Scientist: The target is a DUF4440 domain-containing protein from Flavobacteriaceae. Its binding site spans strands, helices and loops, mixing aromatic and aliphatic side chains with several acidic ones.

The target sequence is: MKKTTILLLMAILSVSCKNKNGIHQEQKGDVVKITEEEALNLLHTWTNAYLAGDVNSLNEVLDNSWAYSGSADGKVSDKTTTIEEFSNADYTFHNISYDDLSTHIYGDIAIVRGKESMVIVGSSGEDTTKLRLRFTDVYQKIDGKIRAISTHSSPIID

The starting minibinder, 65 residues long, is: MVPEIFIELLANYSEIAAEYNLDDDDELYAAVRAVVEARYGRGPEADRVTREAFNSLKALLKPLR

Co-folded model of the target and the binder:
């Protein structure tokens, strides 16, 4: 018997094969859907990694394919470069808050948008910088783990 | 943040980067100061605006999201 069910119909719909009670063949082939709660939890885990300076947590948040586009010089930064900047930063995040959050789910992909407000404190502890960004994050759930796969942002100048 | 200073810095970034090594903090500061002083002259307010714009532009050159 071909394993239709298992493989090809991996996203298939049920239409159960008759079975008796309808055993759930689709349970094995069903696509695991990311939820809005899971997406927002990743956002907050990311925020807490920044507030704590927690490089290990940031490594878990970012997929290896993650890239950031939004630097004012137009460059794209990959995960490796971003982790190096974060690890070597002589500044700290004093506060990070969000407004105008929205989340849209597309199967195993979530797109999260919002406005981010950050207060960044320099190495002497005396200089502060307030920064506001409009961002779009893309998250993906792979093998039960949710990670960021893409980010774009632009400054809010107001 | 002084919006017209940021608009000028961002709109002219390539030209400024051709004249200054913007990876060097002292040169980035000098570039920002030149833009601020051309618009507002020298003085304590220009010094404050320069420092604020420098810190913000430096932050906007990093992958902070």
């Amino acid at each position: 018997m071909k394993k239709t069910t298992i493989l090809l119909l991996m996203a298939i719909l049920s239409v159960s094969c008759k079975n008796k009670n309808g055993i759930h063949q689709e349970q094995k082939g069903d696509v695991v859907k990311i939820t809005e709660e899971e997406a927002l939890n990743l956002l907050h885990t990311w925020t807490n990694a920044y507030l704590a300076g927690d490089v290990n947590s940031l490594n878990e948040v970012l997929d290896n394919s993650w890239a950031y586009s939004g630097s004012a010089d137009g460059k794209v930064s990959d995960k490796t470069t971003t982790i190096e900047e974060f690890s070597n930063a002589d500044y700290t995040f004093h506060n990070i808050s969000y407004d105008d959050l929205s989340t849209h789910i597309y199967g195993d992909i979530a797109i999260v948008r919002g406005k981010e407000s950050m207060v960044i404190v320099g190495s002497s502890g005396e200089d502060t910088t307030k920064l506001r960004l409009r961002f779009t994050d893309v998250y993906q759930k792979i093998d039960g783990k949710i990670r960021a796969i893409s980010t774009h942002s632009s400054p809010i100048i107001d | 943040m002084v919006p017209e200073i940021f608009i000028e810095l961002l709109a002219n970034y390539s030209e400024i980067a051709a004249e200054y090594n913007l990876d060097d903090d002292d040169e980035l500061y000098a570039a920002v100061r030149a833009v601020v002083e051309a618009r507002y002259g020298r003085g304590p307010e220009a010094d404050r605006v320069t420092r604020e714009a420098f810190n913000s532009l430096k932050a906007l050159l990093k992958p902070l999201r």

How do they meet?

Colleague: Through the binder's helix 1, helix 3 and C-terminal loop. All structures and binding outcomes here are computed, not measured.

Scientist: Binder L60, in helix 3, rests against target L131 and P155 and shares a backbone hydrogen bond with A72. What does L60K do?

Colleague: Predicted binding falls sharply. The binder has no reliable placement, probably because a charged lysine suits that nonpolar patch poorly.

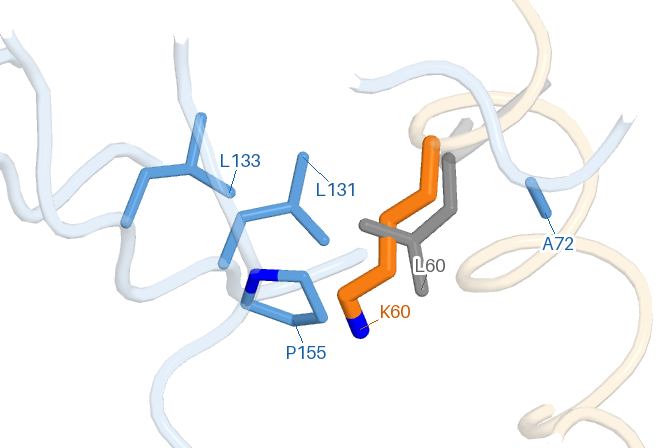
L60K near target A72, L131 and P155, with the old side chain gray, the new one orange and target residues blue. Each close-up shows one of several predicted models, with close polar atoms joined by dashes; the discussion ignores those that don't recur across predictions.

Scientist: Binder L64, in the terminal loop, contacts target Y91. What about L64G?

Colleague: That brings a large predicted loss and an uncertain docking. Glycine removes the hydrophobic side chain and may also loosen the loop.

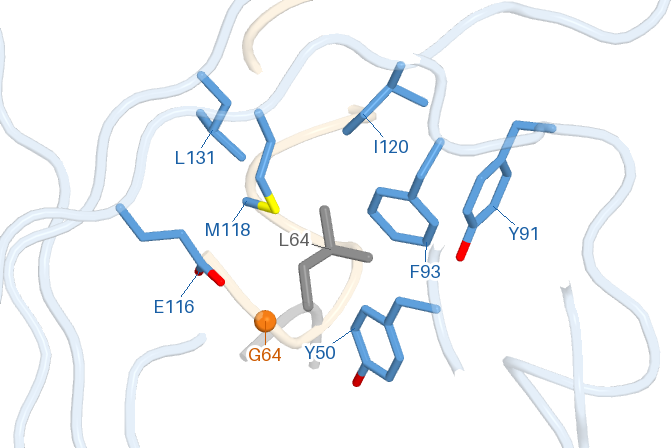
L64G laid onto the earlier design's pose, near target Y91, M118 and I120.

Scientist: And L64Q, at the same contact with target Y91?

Colleague: It is expected to be a weaker binder. Its contacts are unresolved, but a polar amide probably substitutes poorly for leucine among these hydrophobic neighbors.

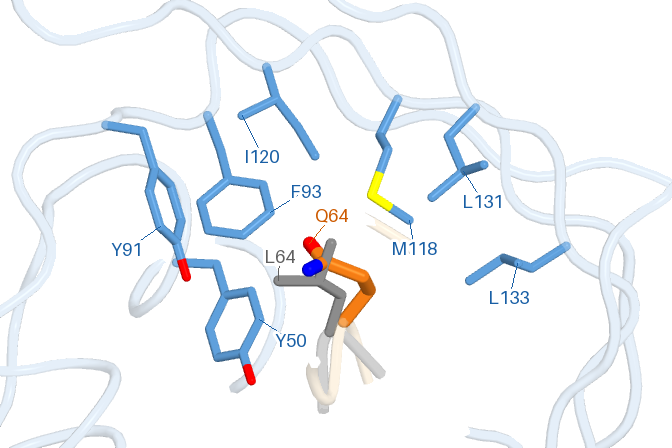
L64Q with target Y91, F93 and M118.

Scientist: Next door, binder P63 sits against target Y68, S77, T82 and E85. How does P63Q fare?

Colleague: Computed binding goes down steeply, leaving no dependable arrangement. Proline's ring likely both fills this spot and holds the loop in shape.

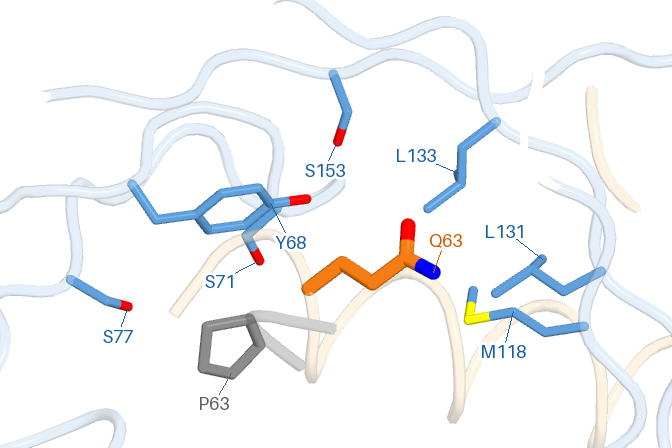
P63Q laid onto the earlier design's pose, near target Y68, S71 and S77.

Scientist: The binder's terminal R65 forms salt bridges with target E116 and D137 and touches W46, F135 and T151. What happens with R65L?

Colleague: Predicted binding is greatly reduced. The complex is poorly defined, plausibly because leucine cannot pair with either acid.

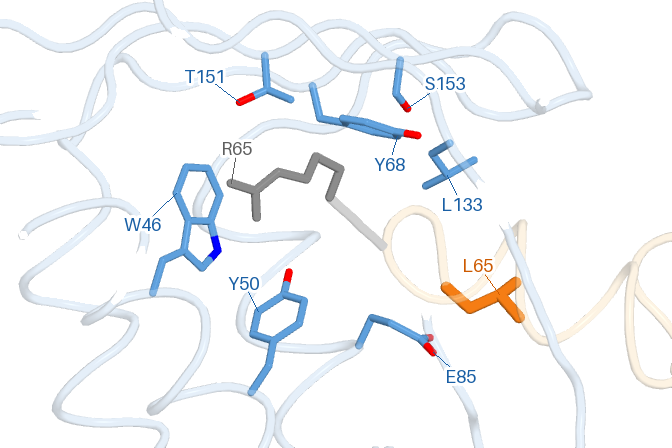
R65L laid onto the earlier design's pose, near target W46, Y68 and T151.

Scientist: Binder R51, in helix 3, only grazes target D127. What about R51M?

Colleague: Predicted binding is essentially unchanged, so the start remains the current lead. Methionine makes no lasting contact, suggesting that the arginine's brush with the acid contributes little.

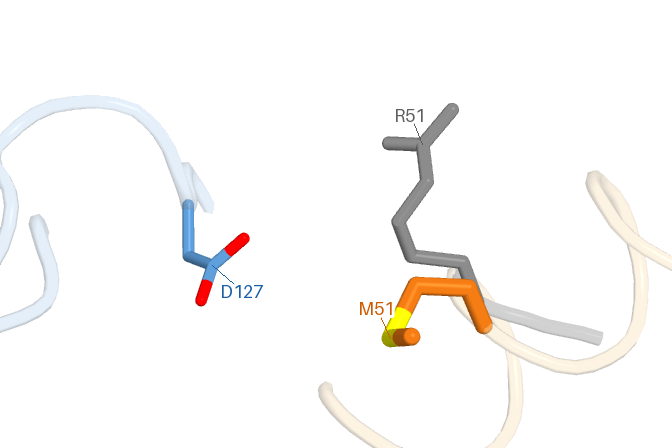
R51M beside target D127.

Scientist: Back at binder L64, against target Y91, what does L64E give?

Colleague: A large predicted loss, with no trustworthy placement. Burying a carboxylate in hydrophobic surroundings probably costs even more than burying glutamine's neutral amide.

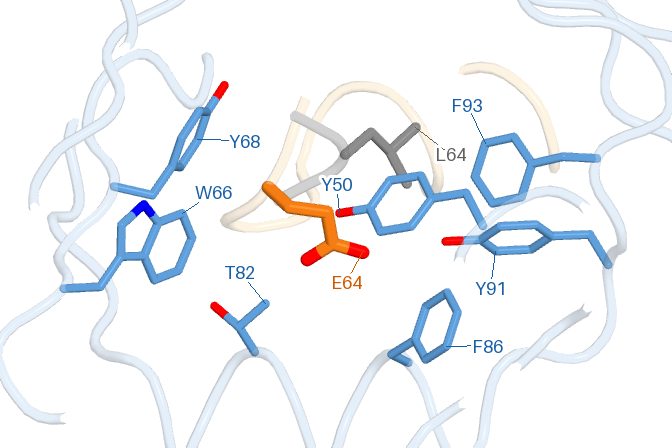
L64E with target Y50, Y91 and F93.

Scientist: Binder L61 ends helix 3, touching target A72 and D73 while its backbone hydrogen-bonds to S71. And L61K?

Colleague: Computed binding stays about level, and the edit is not kept. Lysine only skims those residues. Binder A59 gains contact with target L131 while binder Y13 loses target D73, so the changes may offset each other.

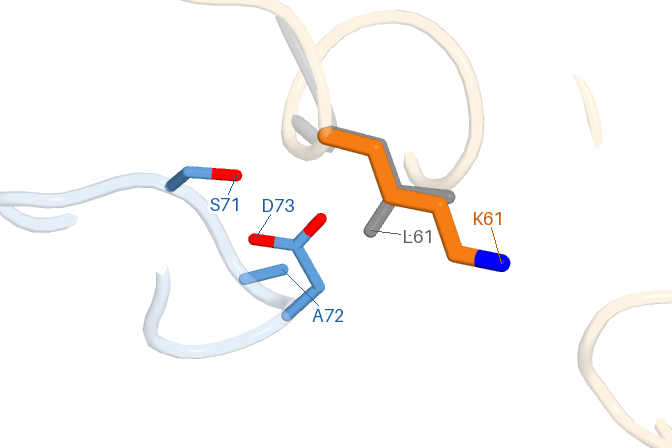
L61K beside target S71, A72 and D73.

Scientist: Binder V35, in helix 2, has no persistent target contact. What does V35A do?

Colleague: There is no appreciable predicted change. Alanine also stays clear of the target, which likely explains the indifference.

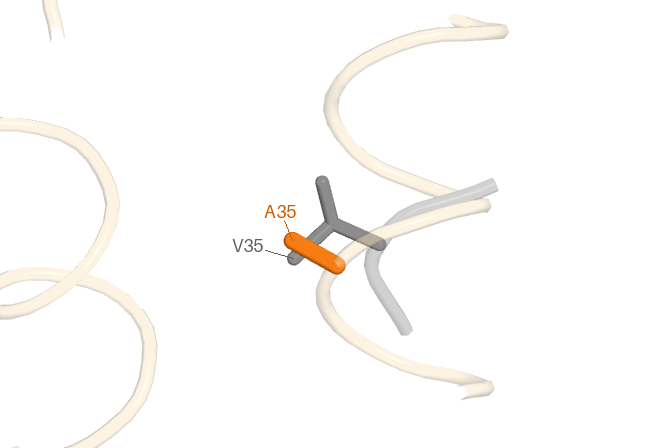
V35A, with no target residue close enough to draw.

Scientist: What if R65F replaces the binder arginine that pairs with target E116 and D137?

Colleague: Predicted binding is reduced. The ring cannot be placed with confidence; it might suit the nearby aromatics, but it cannot supply the salt bridges.

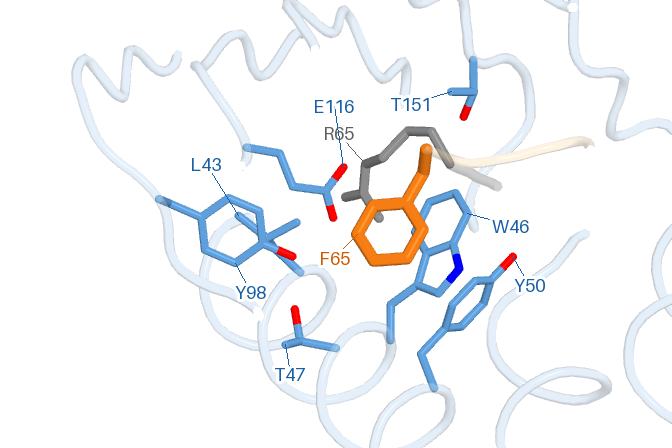
R65F among target W46, Y98 and E116.

Scientist: Binder A59, in helix 3, lightly touches target I120, T129 and L131. How about A59K?

Colleague: This design is expected to be a weaker binder. Its geometry is uncertain, though a charge beside isoleucine and leucine is a plausible penalty.

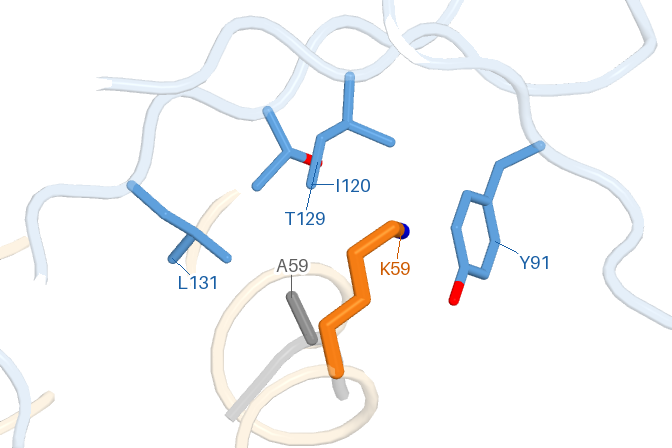
A59K near target Y91, I120, T129 and L131.

Scientist: Returning to binder L61, beside target S71, A72 and D73, what about L61Q?

Colleague: Predicted binding is improved, and this becomes the current lead. Glutamine itself only brushes target S71 and A72. Binder Y13 gains target A72, binder L64 shifts from target Y91 to M118, and binder R65 loses target W46. The benefit may come from this resettling, since glutamine's own contacts do not explain it.

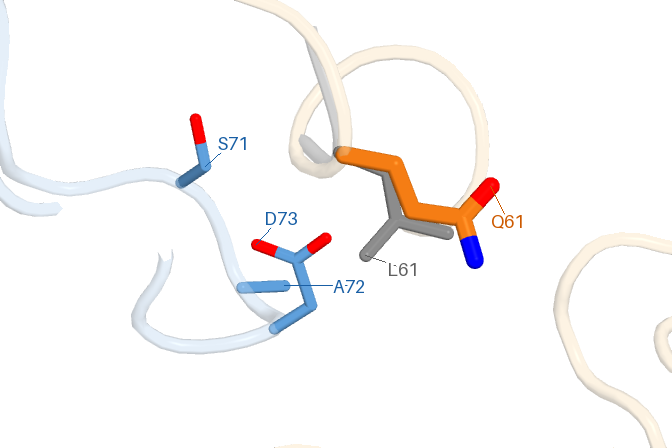
L61Q beside target S71, A72 and D73.

Scientist: With L61Q carried forward, binder N55 in helix 3 just reaches target D127 and T129. What does N55Y do?

Colleague: Computed binding drops far below the current lead's, and the docking becomes unclear. The ring may crowd this edge, but such faint original contacts hardly explain so large a loss.

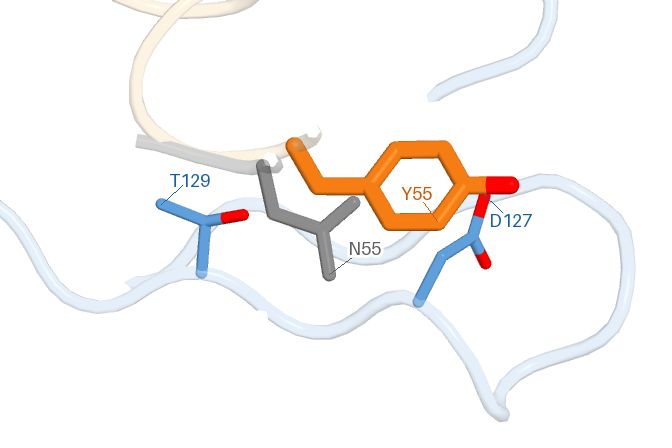
N55Y near target D127 and T129.

Scientist: In helix 1, binder F6 lies against target P155 and I157. And F6W?

Colleague: That gives a predicted loss. No reliable arrangement emerges; the larger indole may be too bulky for this patch.

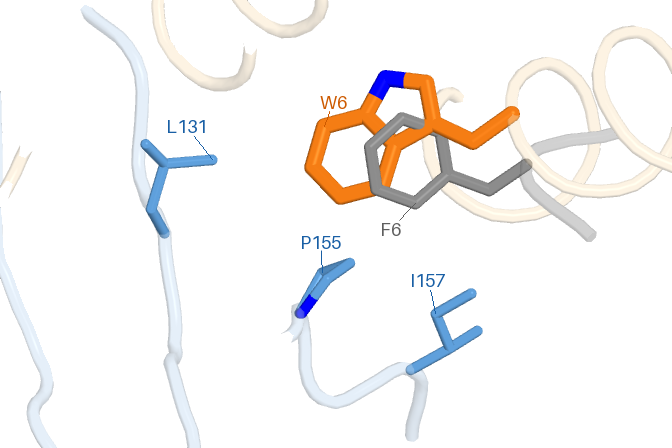
F6W with target L131, P155 and I157.

Scientist: Binder R65 now touches target Y68, F135 and T151, hydrogen-bonds to Y98, and still pairs with E116 and D137. What about R65W?

Colleague: It is expected to be a much weaker binder, with unresolved contacts. As with leucine and phenylalanine, hydrophobic bulk apparently cannot replace arginine's charge and hydrogen bonding.

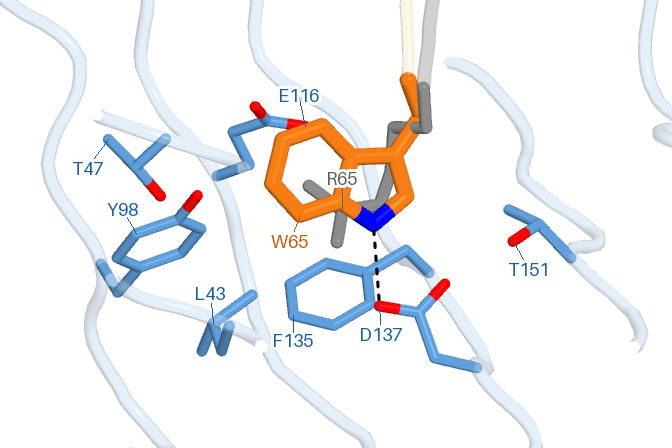
R65W among target Y98, E116, F135 and D137.

Scientist: Binder S56, in helix 3, makes glancing contact with target T129 and L131. How does S56Q compare?

Colleague: Predicted binding is about the same, so serine stays. Glutamine sits more firmly against both residues, while binder L64 gains target I120 and binder R65 regains target W46. These added contacts apparently bring no net benefit.

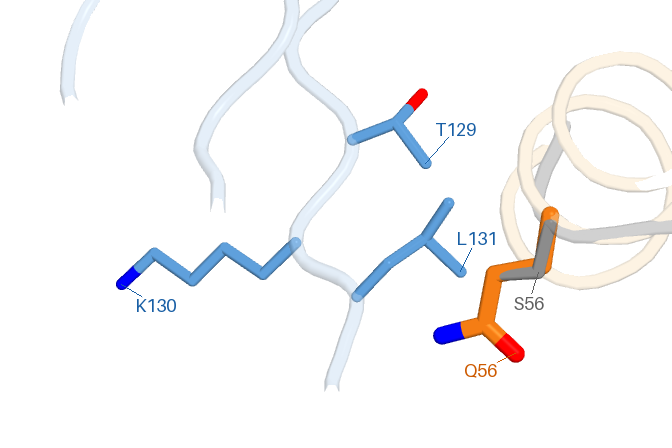
S56Q beside target T129, K130 and L131.

Scientist: Binder Y13, in helix 1, leans on target A72 and D73. What happens with Y13E?

Colleague: Computed binding goes down. Glutamate holds no stable contact, and binder L64 loses target M118. Binder R51 now meets target D127, and the backbones of binder Q61 and L64 hydrogen-bond to target S71 and Y68, respectively. Those gains likely fail to offset the missing ring and possible repulsion from target D73.

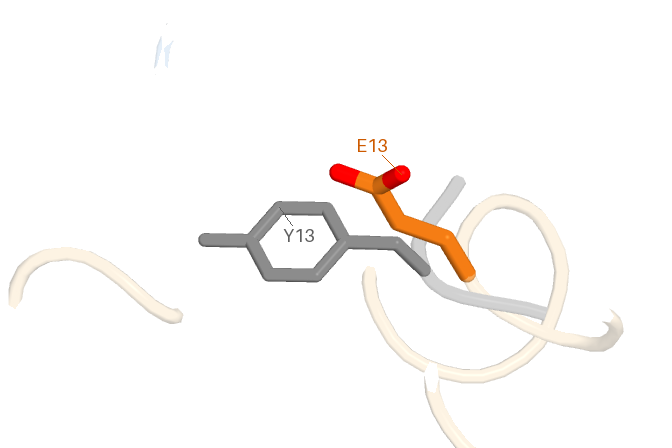
Y13E with the old binder laid onto the new pose and no target residue close enough to draw.

Scientist: Binder A59 still only grazes target I120, T129 and L131. What does A59Y give?

Colleague: A large predicted gain, making it the current lead. Tyrosine settles against target Y91, I120 and T129, and binder P63 picks up target E85. The ring probably covers a largely hydrophobic surface that alanine scarcely reaches and lysine suits poorly.

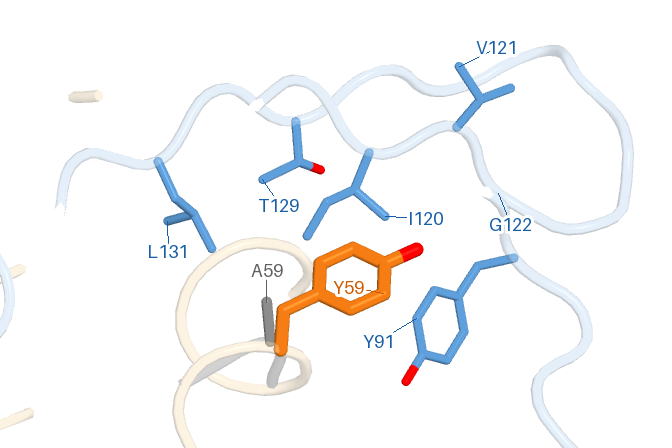
A59Y with target Y91, I120 and T129.

Scientist: With L61Q and A59Y in place, what about F6M, where the binder meets target P155 and I157?

Colleague: Computed binding goes up, and the edit is kept. Methionine retains target I157, while binder L10 now contacts both P155 and I157. A slimmer, flexible side chain may let helix 1 settle more snugly.

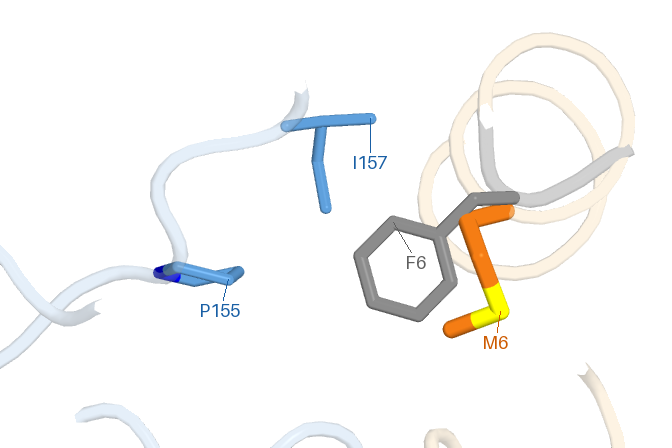
F6M beside target P155 and I157.

Scientist: Which design is best overall?

Colleague: The one combining L61Q, A59Y and F6M. It is expected to be a much stronger binder than the start, and its interface is confidently predicted.

Its sequence is: MVPEIMIELLANYSEIAAEYNLDDDDELYAAVRAVVEARYGRGPEADRVTREAFNSLKYLQKPLR

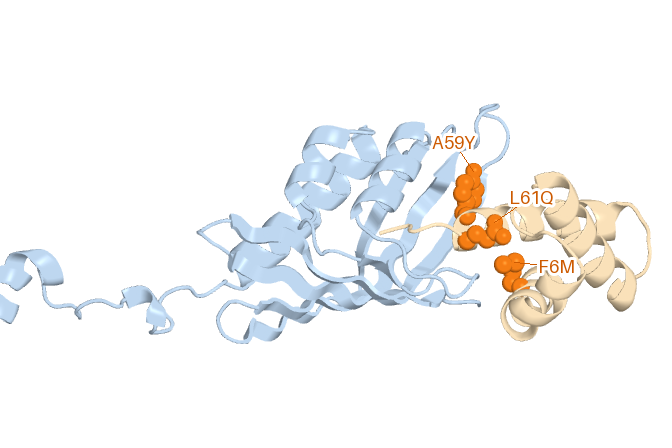
The final complex, with the target pale blue, the binder pale orange and the side chains changed by F6M, A59Y and L61Q as orange spheres.

Scientist: So what does this target want from a binder?

Colleague: The predictions favor a terminal loop with arginine at 65 for target E116 and D137, leucine at 64 for target M118 and L133, and proline at 63 against target Y68, S77 and T82. Binder K62 pairs with target E85, though no edit tests it.

In helix 3, they favor leucine at 60 against target L131 and P155, tyrosine at 59 reaching target Y91 and I120, and glutamine at 61. In helix 1, they favor methionine at 6, joining binder L10 at target I157, and tyrosine at 13 over target A72 and D73. Binder positions 35, 51 and 56 tolerate the edits tried.

They disfavor lysine at 59 or 60, glycine or polar residues at 64, glutamine at 63, hydrophobic replacements at 65, glutamate at 13, tryptophan at 6 and tyrosine at 55.